Recognition of an ASCH domain protein by a nanobody

The target was an ASCH domain-containing protein from Bacteroidota: MKTISIRQPWASLICHGIKDIENRTWSCPKKYLGQRVLIHSSGKPLNYDNFYDSILTNEQLLALPENKEWKDFNFCTGSIIGSVKIVDCVQNHSSIWAEKGVYNWVLKDAILFDKPISNVKGKLSFWDYPYCGIEER

The starting binder was a nanobody, numbered here sequentially rather than by an antibody scheme: QVQLVESGGGLVQPGGSLRLSCAASGSSSPFYLMGWYRQAPGEQRESVASMRSNGKASYADSVKGRFTISRDNAKNTVALQMNSLKPEDTAVYYCHALEILDRQLSLYWGQGTQVTVSS

In silico complex, binder last:
Amino acid sequence: MKTISIRQPWASLICHGIKDIENRTWSCPKKYLGQRVLIHSSGKPLNYDNFYDSILTNEQLLALPENKEWKDFNFCTGSIIGSVKIVDCVQNHSSIWAEKGVYNWVLKDAILFDKPISNVKGKLSFWDYPYCGIEER
Amino acid sequence: QVQLVESGGGLVQPGGSLRLSCAASGSSSPFYLMGWYRQAPGEQRESVASMRSNGKASYADSVKGRFTISRDNAKNTVALQMNSLKPEDTAVYYCHALEILDRQLSLYWGQGTQVTVSS
């Protein structure tokens, strides 16, 4: 199944359905539009103070779900944590998650796995991971 | 119990000024974030301005350079100075406050205060 590596905290925010945009300097190939892809989480371990204090804009912070504990975001790295459908690729999307000057991949139907698939090395671009796709949310 | 009380709304001519104030009670520590949303009839609520307890401010593009947010952390108050008001600024303005305790978010809203900009 096609997989994309995304740095934390963005990978988990996408799989929770909170972040509806993936920002890339390159356009999403048309063959992947409408396709479900696995999300591989990458990057350094997060500090929860940095997450709340410095990583998010004020508007992004206000978009977080209330009464959600840090542990429930599941900011693990080196893992397949869920999947999402890529439905469009645009620029200058109005979402609070969209960055200017890059391509905004519009995401829908996010799934967070109950248990991440740990110890997975990330790769550039779209890459293949052997996944059956039967595991339901 | 956290309560937010807005004041300072009213009717003003285009080009005029208003100062909104919001007093928060029911918390012994400064709120992590305080700010203002507005909602015009038939529209979705939109963020106007917000300020973190450390003074970091954010503004909507439509109000930059005209509105200024300020806080008094000791009193748990937030204010919005609105200058050069336009008819499109007409809305109900809501104070909001965000609390982070024990790694959990809680969001509170005021009742709203009407701002009307009309000739």

The site combined the target's helical residues Y48, Y52, D53, N58, E59, L61, L62 and W70 with a loop running from L64 to E69. All structures and binding effects described here came from computation rather than experiment. Each mutant was made from, and compared with, the best design so far, called the reference. Mutations always refer to the binder.

L105N altered a CDR3 leucine that packed on target Y52 and L64 and shared a backbone hydrogen bond with N67. Predicted binding was essentially unchanged, and the reference stayed. The asparagine kept the backbone bond and added a hydrogen bond to the target's P65 backbone, perhaps offsetting the lost packing.

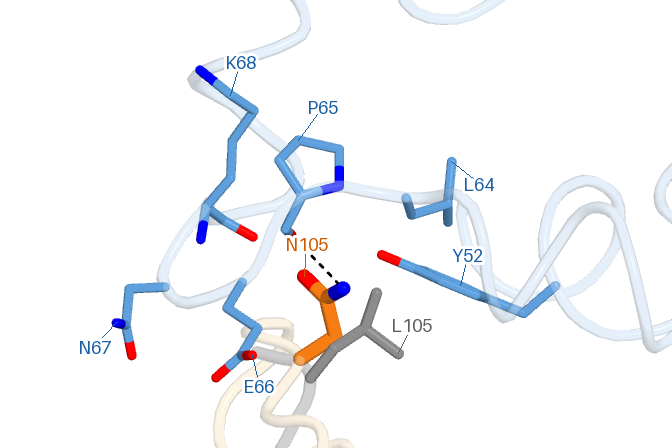
L105N near target Y52, L64, P65 and N67, with the old side chain gray, the new one orange and target residues blue. These views use one predicted model apiece and draw its polar contacts as dashes; the text counts only contacts that most of the models share.

L33Y/A57F replaced a CDR1 leucine resting on target N58 and L62 and a CDR2 alanine that grazed N58. The pair was predicted to weaken binding greatly and was dropped. No reliable pose emerged, so crowding by either ring was only a conjecture.

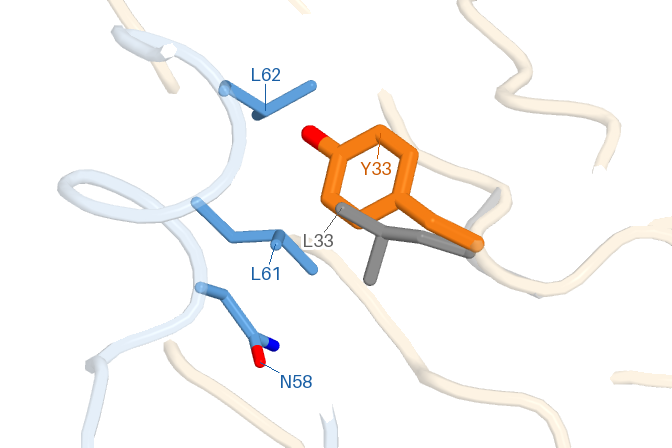
L33Y, laid onto the earlier design's pose, beside target N58, L61 and L62.

In Q104R/L107Y, the original glutamine lay against target E69, while the leucine packed on E66 and bonded to it through its own backbone. This mutant was predicted to bind more tightly and became the reference. R104 packed on target N67. Y107 kept the E66 contacts, packed on L62 and hydrogen-bonded to the backbone of L61, L62 and L64. A hydroxyl able to reach the end of that helix may have helped, as may a positive charge near the acidic loop.

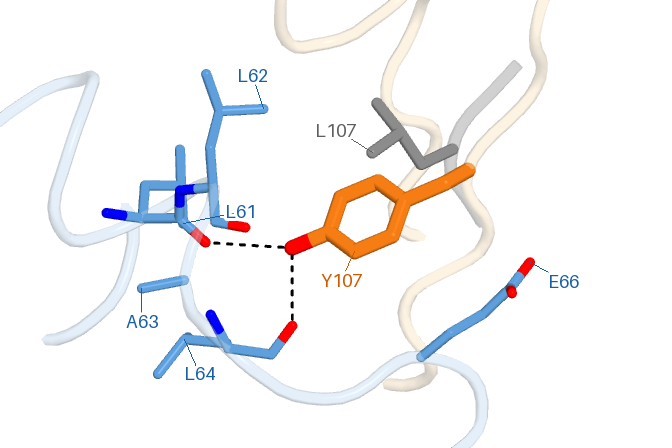
L107Y beside target L61, L62, L64 and E66.

R52A/R103Y removed two arginines. Binder R52 had hydrogen-bonded to target N58 and the backbone of Y52, D53 and L56, while R103 had packed on Y48 and W70. The change was computed to be highly unfavorable and was discarded. The complex could not be modelled with confidence. Alanine could not supply the arginine's hydrogen bonds, but the tyrosine may also have contributed.

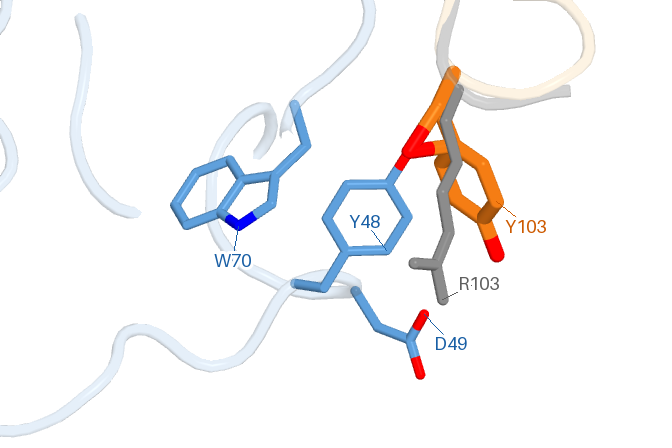
R103Y near target Y48, D49 and W70.

R52Y/A57P changed the same hydrogen-bonding CDR2 arginine, along with the alanine at the edge of target N58. Binding was predicted to be much weaker, leaving the reference in place. Again there was no dependable pose. Tyrosine lacks arginine's several donors and proline restricts the backbone, so either could have disturbed CDR2.

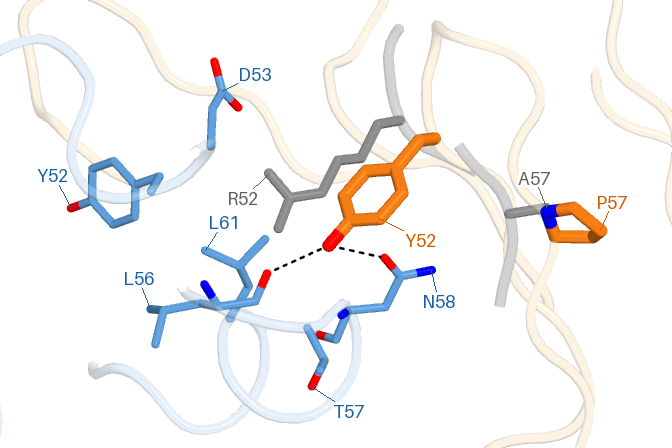
R52Y/A57P near target Y52, D53, L56 and N58.

L105D put aspartate in place of the leucine lying on target Y52 and L64. This single mutation was predicted to weaken binding severely and was not kept. No convincing pose was found. Since the similarly sized asparagine had been tolerated, the likely problem was negative charge against a nonpolar patch near target E66 and E69.

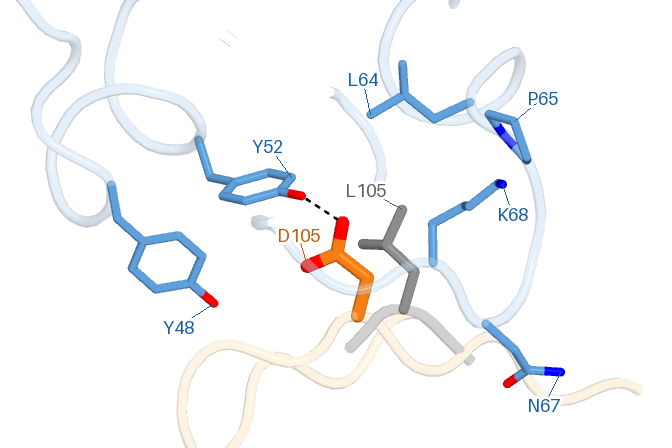
L105D among target Y52, L64, P65 and N67.

L98Y/L105M exchanged two CDR3 leucines, the first touching target L61 and the second Y52 and L64. The mutant was predicted to bind far more weakly and was set aside. Y98 still packed on L61, while M105 kept the old contacts, reached K68 and F73, and gained a backbone bond to K68. These contacts did not explain the loss.

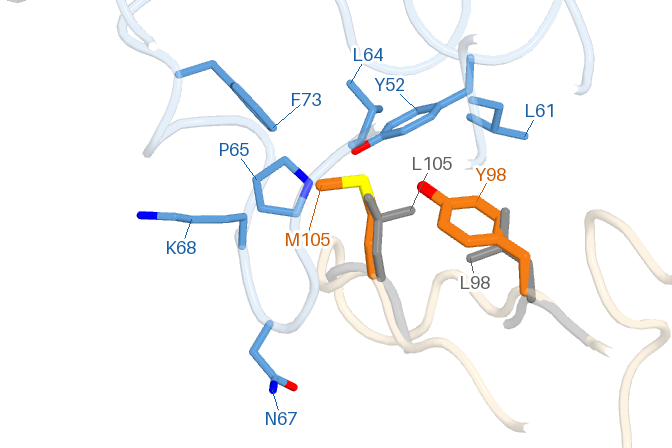
L98Y/L105M near target Y52, L61, L64, K68 and F73.

L33I/S106K changed the leucine on target N58 and L62 and a serine that only brushed E66 and N67. The pair was computed to be favorable and was carried forward. I33 extended its packing to target L61, and K106 packed on and hydrogen-bonded to N67. Binder L98 picked up target L62 as binder Y37 lost it. A closer nonpolar fit, the lysine's longer reach, or both could have accounted for the gain.

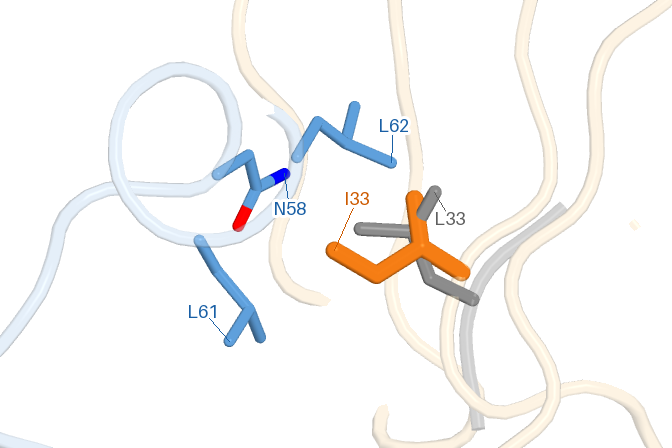
L33I beside target N58, L61 and L62.

E99Q/L105I neutralized a glutamate with no steady target contact and replaced the leucine on target Y52 and L64 with its isomer. It was predicted to strengthen binding, giving a new reference. Q99 made no steady contact either, I105 kept the leucine's partners, and binder Y32 and K106 lost some contacts. The contacts thus offered no explanation, although removing a negative charge might have suited this acidic site.

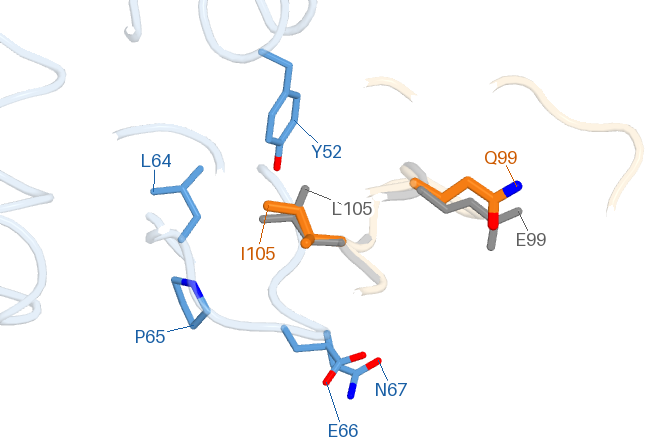
E99Q/L105I, with target Y52, L64, E66 and N67.

A57S/I105Y altered the alanine bordering target N58 and the isoleucine packed on Y52 and L64. The computed effect was strongly unfavorable, and neither mutation was retained. S57 remained peripheral. Y105 kept L64 and the N67 backbone bond but lost Y52, and binder Y107 lost its bond to the L62 backbone. Despite contacts gained elsewhere, the larger ring may have unsettled CDR3, though its effect was not isolated.

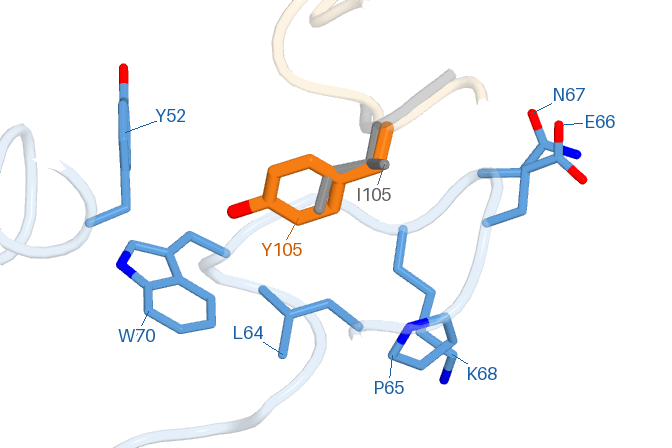
I105Y among target Y52, L64, N67 and W70.

Y32H replaced a CDR1 tyrosine that had initially hydrogen-bonded to target Y52 and D53 but by now scarcely touched them. The mutant was predicted to bind more tightly and took over as the reference. H32 only skimmed D53, but binder R103 gained a backbone hydrogen bond to target Y52, and K106 packed on N67 again. The benefit was probably indirect, with the smaller ring perhaps letting CDR3 settle.

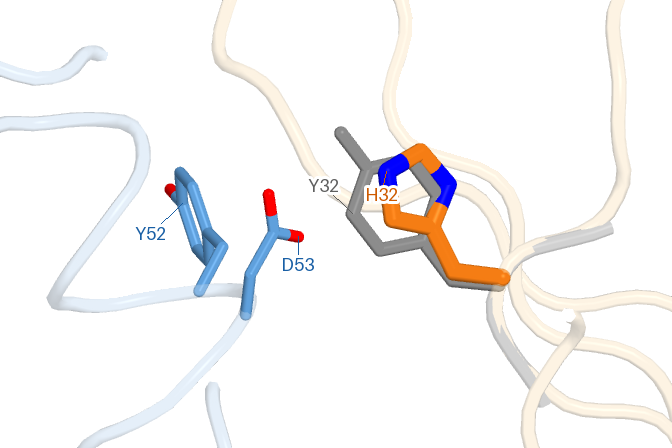
Y32H near target Y52 and D53.

S58N/I105N changed a CDR2 serine that packed on target N58 and hydrogen-bonded to E59, and the isoleucine now touching Y52, L64 and E66. It was predicted to weaken binding and was not adopted. The new CDR2 asparagine bonded to target N58 instead of E59. N105 kept only its backbone bond to N67, and binder R103 lost its bond to Y52. Unlike the earlier asparagine at 105, this one made no bond to P65, which may have left the lost packing uncompensated. The CDR2 mutation could also have been responsible.

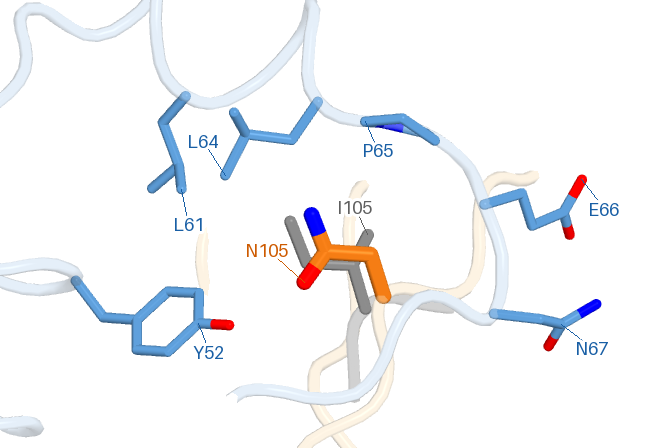
I105N beside target Y52, L64, E66 and N67.

R52T/L98F replaced the arginine bonded to target N58 and the Y52 and L56 backbone, together with the leucine on L61 and L62. Much weaker binding was predicted, so the reference stood. T52 hardly reached N58, while F98 contacted both target leucines. CDR3 gained bonds to the target backbone at N67 and K68 but lost contacts with Y48 and Y52 and some packing on N67. The missing arginine bonds probably explained part of the loss.

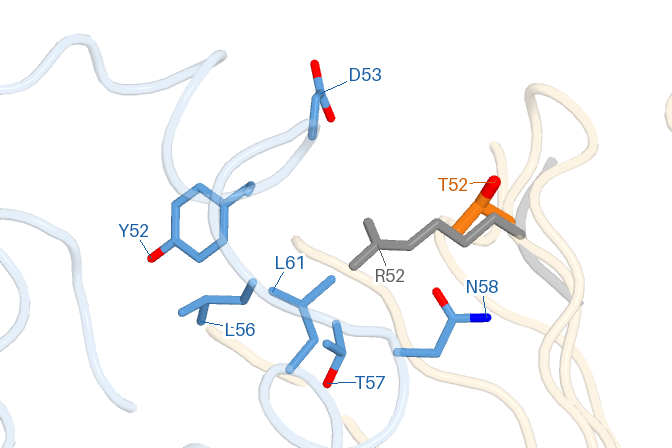
R52T near target Y52, L56 and N58.

R104N/K106S shortened two basic residues. The arginine by now formed a salt bridge with target E69 and packed on N67, and the lysine hydrogen-bonded to N67. The change was computed to be unfavorable and was left behind. Both replacements made only glancing contact with the target loop, suggesting that length, positive charge or both mattered here.

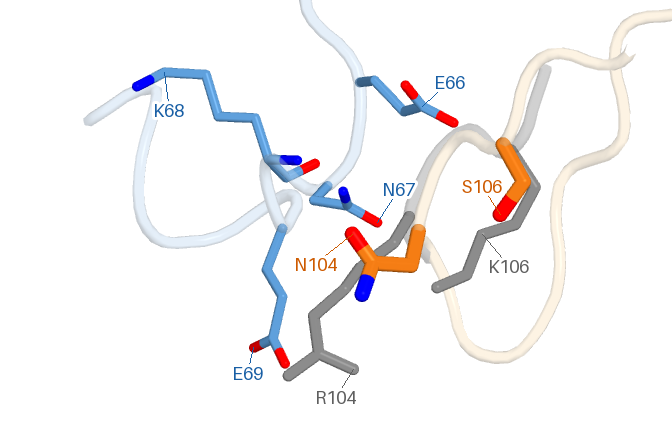
R104N/K106S beside target E66, N67, K68 and E69.

R52T, on its own, changed the arginine that bridged target Y52, L56 and N58. This mutant was predicted to bind more weakly and was not kept. Threonine made only faint contact with N58, apparently too short to replace the hydrogen bonds. The penalty was smaller than for R52T/L98F, implying that the phenylalanine had added a cost of its own.

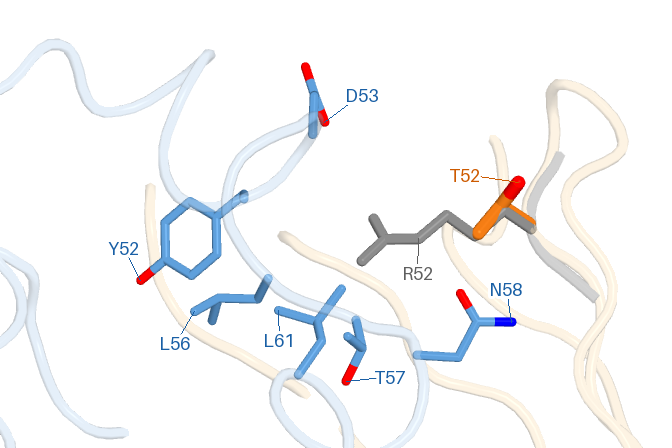
R52T alone, with target Y52, L56 and N58.

The best design carried Y32H/L33I/E99Q/Q104R/L105I/S106K/L107Y. It had a confidently modelled interface and was predicted to bind far more tightly than the starting nanobody.

Its sequence was: QVQLVESGGGLVQPGGSLRLSCAASGSSSPFHIMGWYRQAPGEQRESVASMRSNGKASYADSVKGRFTISRDNAKNTVALQMNSLKPEDTAVYYCHALQILDRRIKYYWGQGTQVTVSS

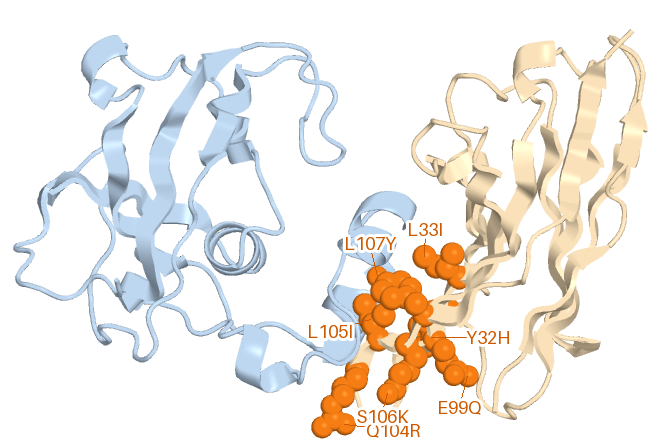
The whole final complex, with the target pale blue, the binder pale orange and side chains that differ from the start as orange spheres.

For this target, the predictions favored a long hydrogen-bond donor, arginine, at binder position 52, reaching target N58 and the nearby backbone. Binder S50 and S58 added bonds to target N58 and E59. Target L61 and L62 were best covered by aliphatic residues at binder 33 and 98, and aromatic rings there appeared only in much poorer mutants. Histidine was preferred to tyrosine at 32.

In CDR3, the favored design set I100 against target Y52, R103 against Y48 and W70, and I105 against Y52 and L64, with a backbone bond from 105 to N67. Long basic side chains at 104 and 106 engaged the target's acidic loop, and Y107 bonded to the backbone of L62 and L64, although these residues were tested only in pairs. The predictions argued most directly against shortening binder R52 or placing a negative charge at 105, and more tentatively against a bulky ring at 105.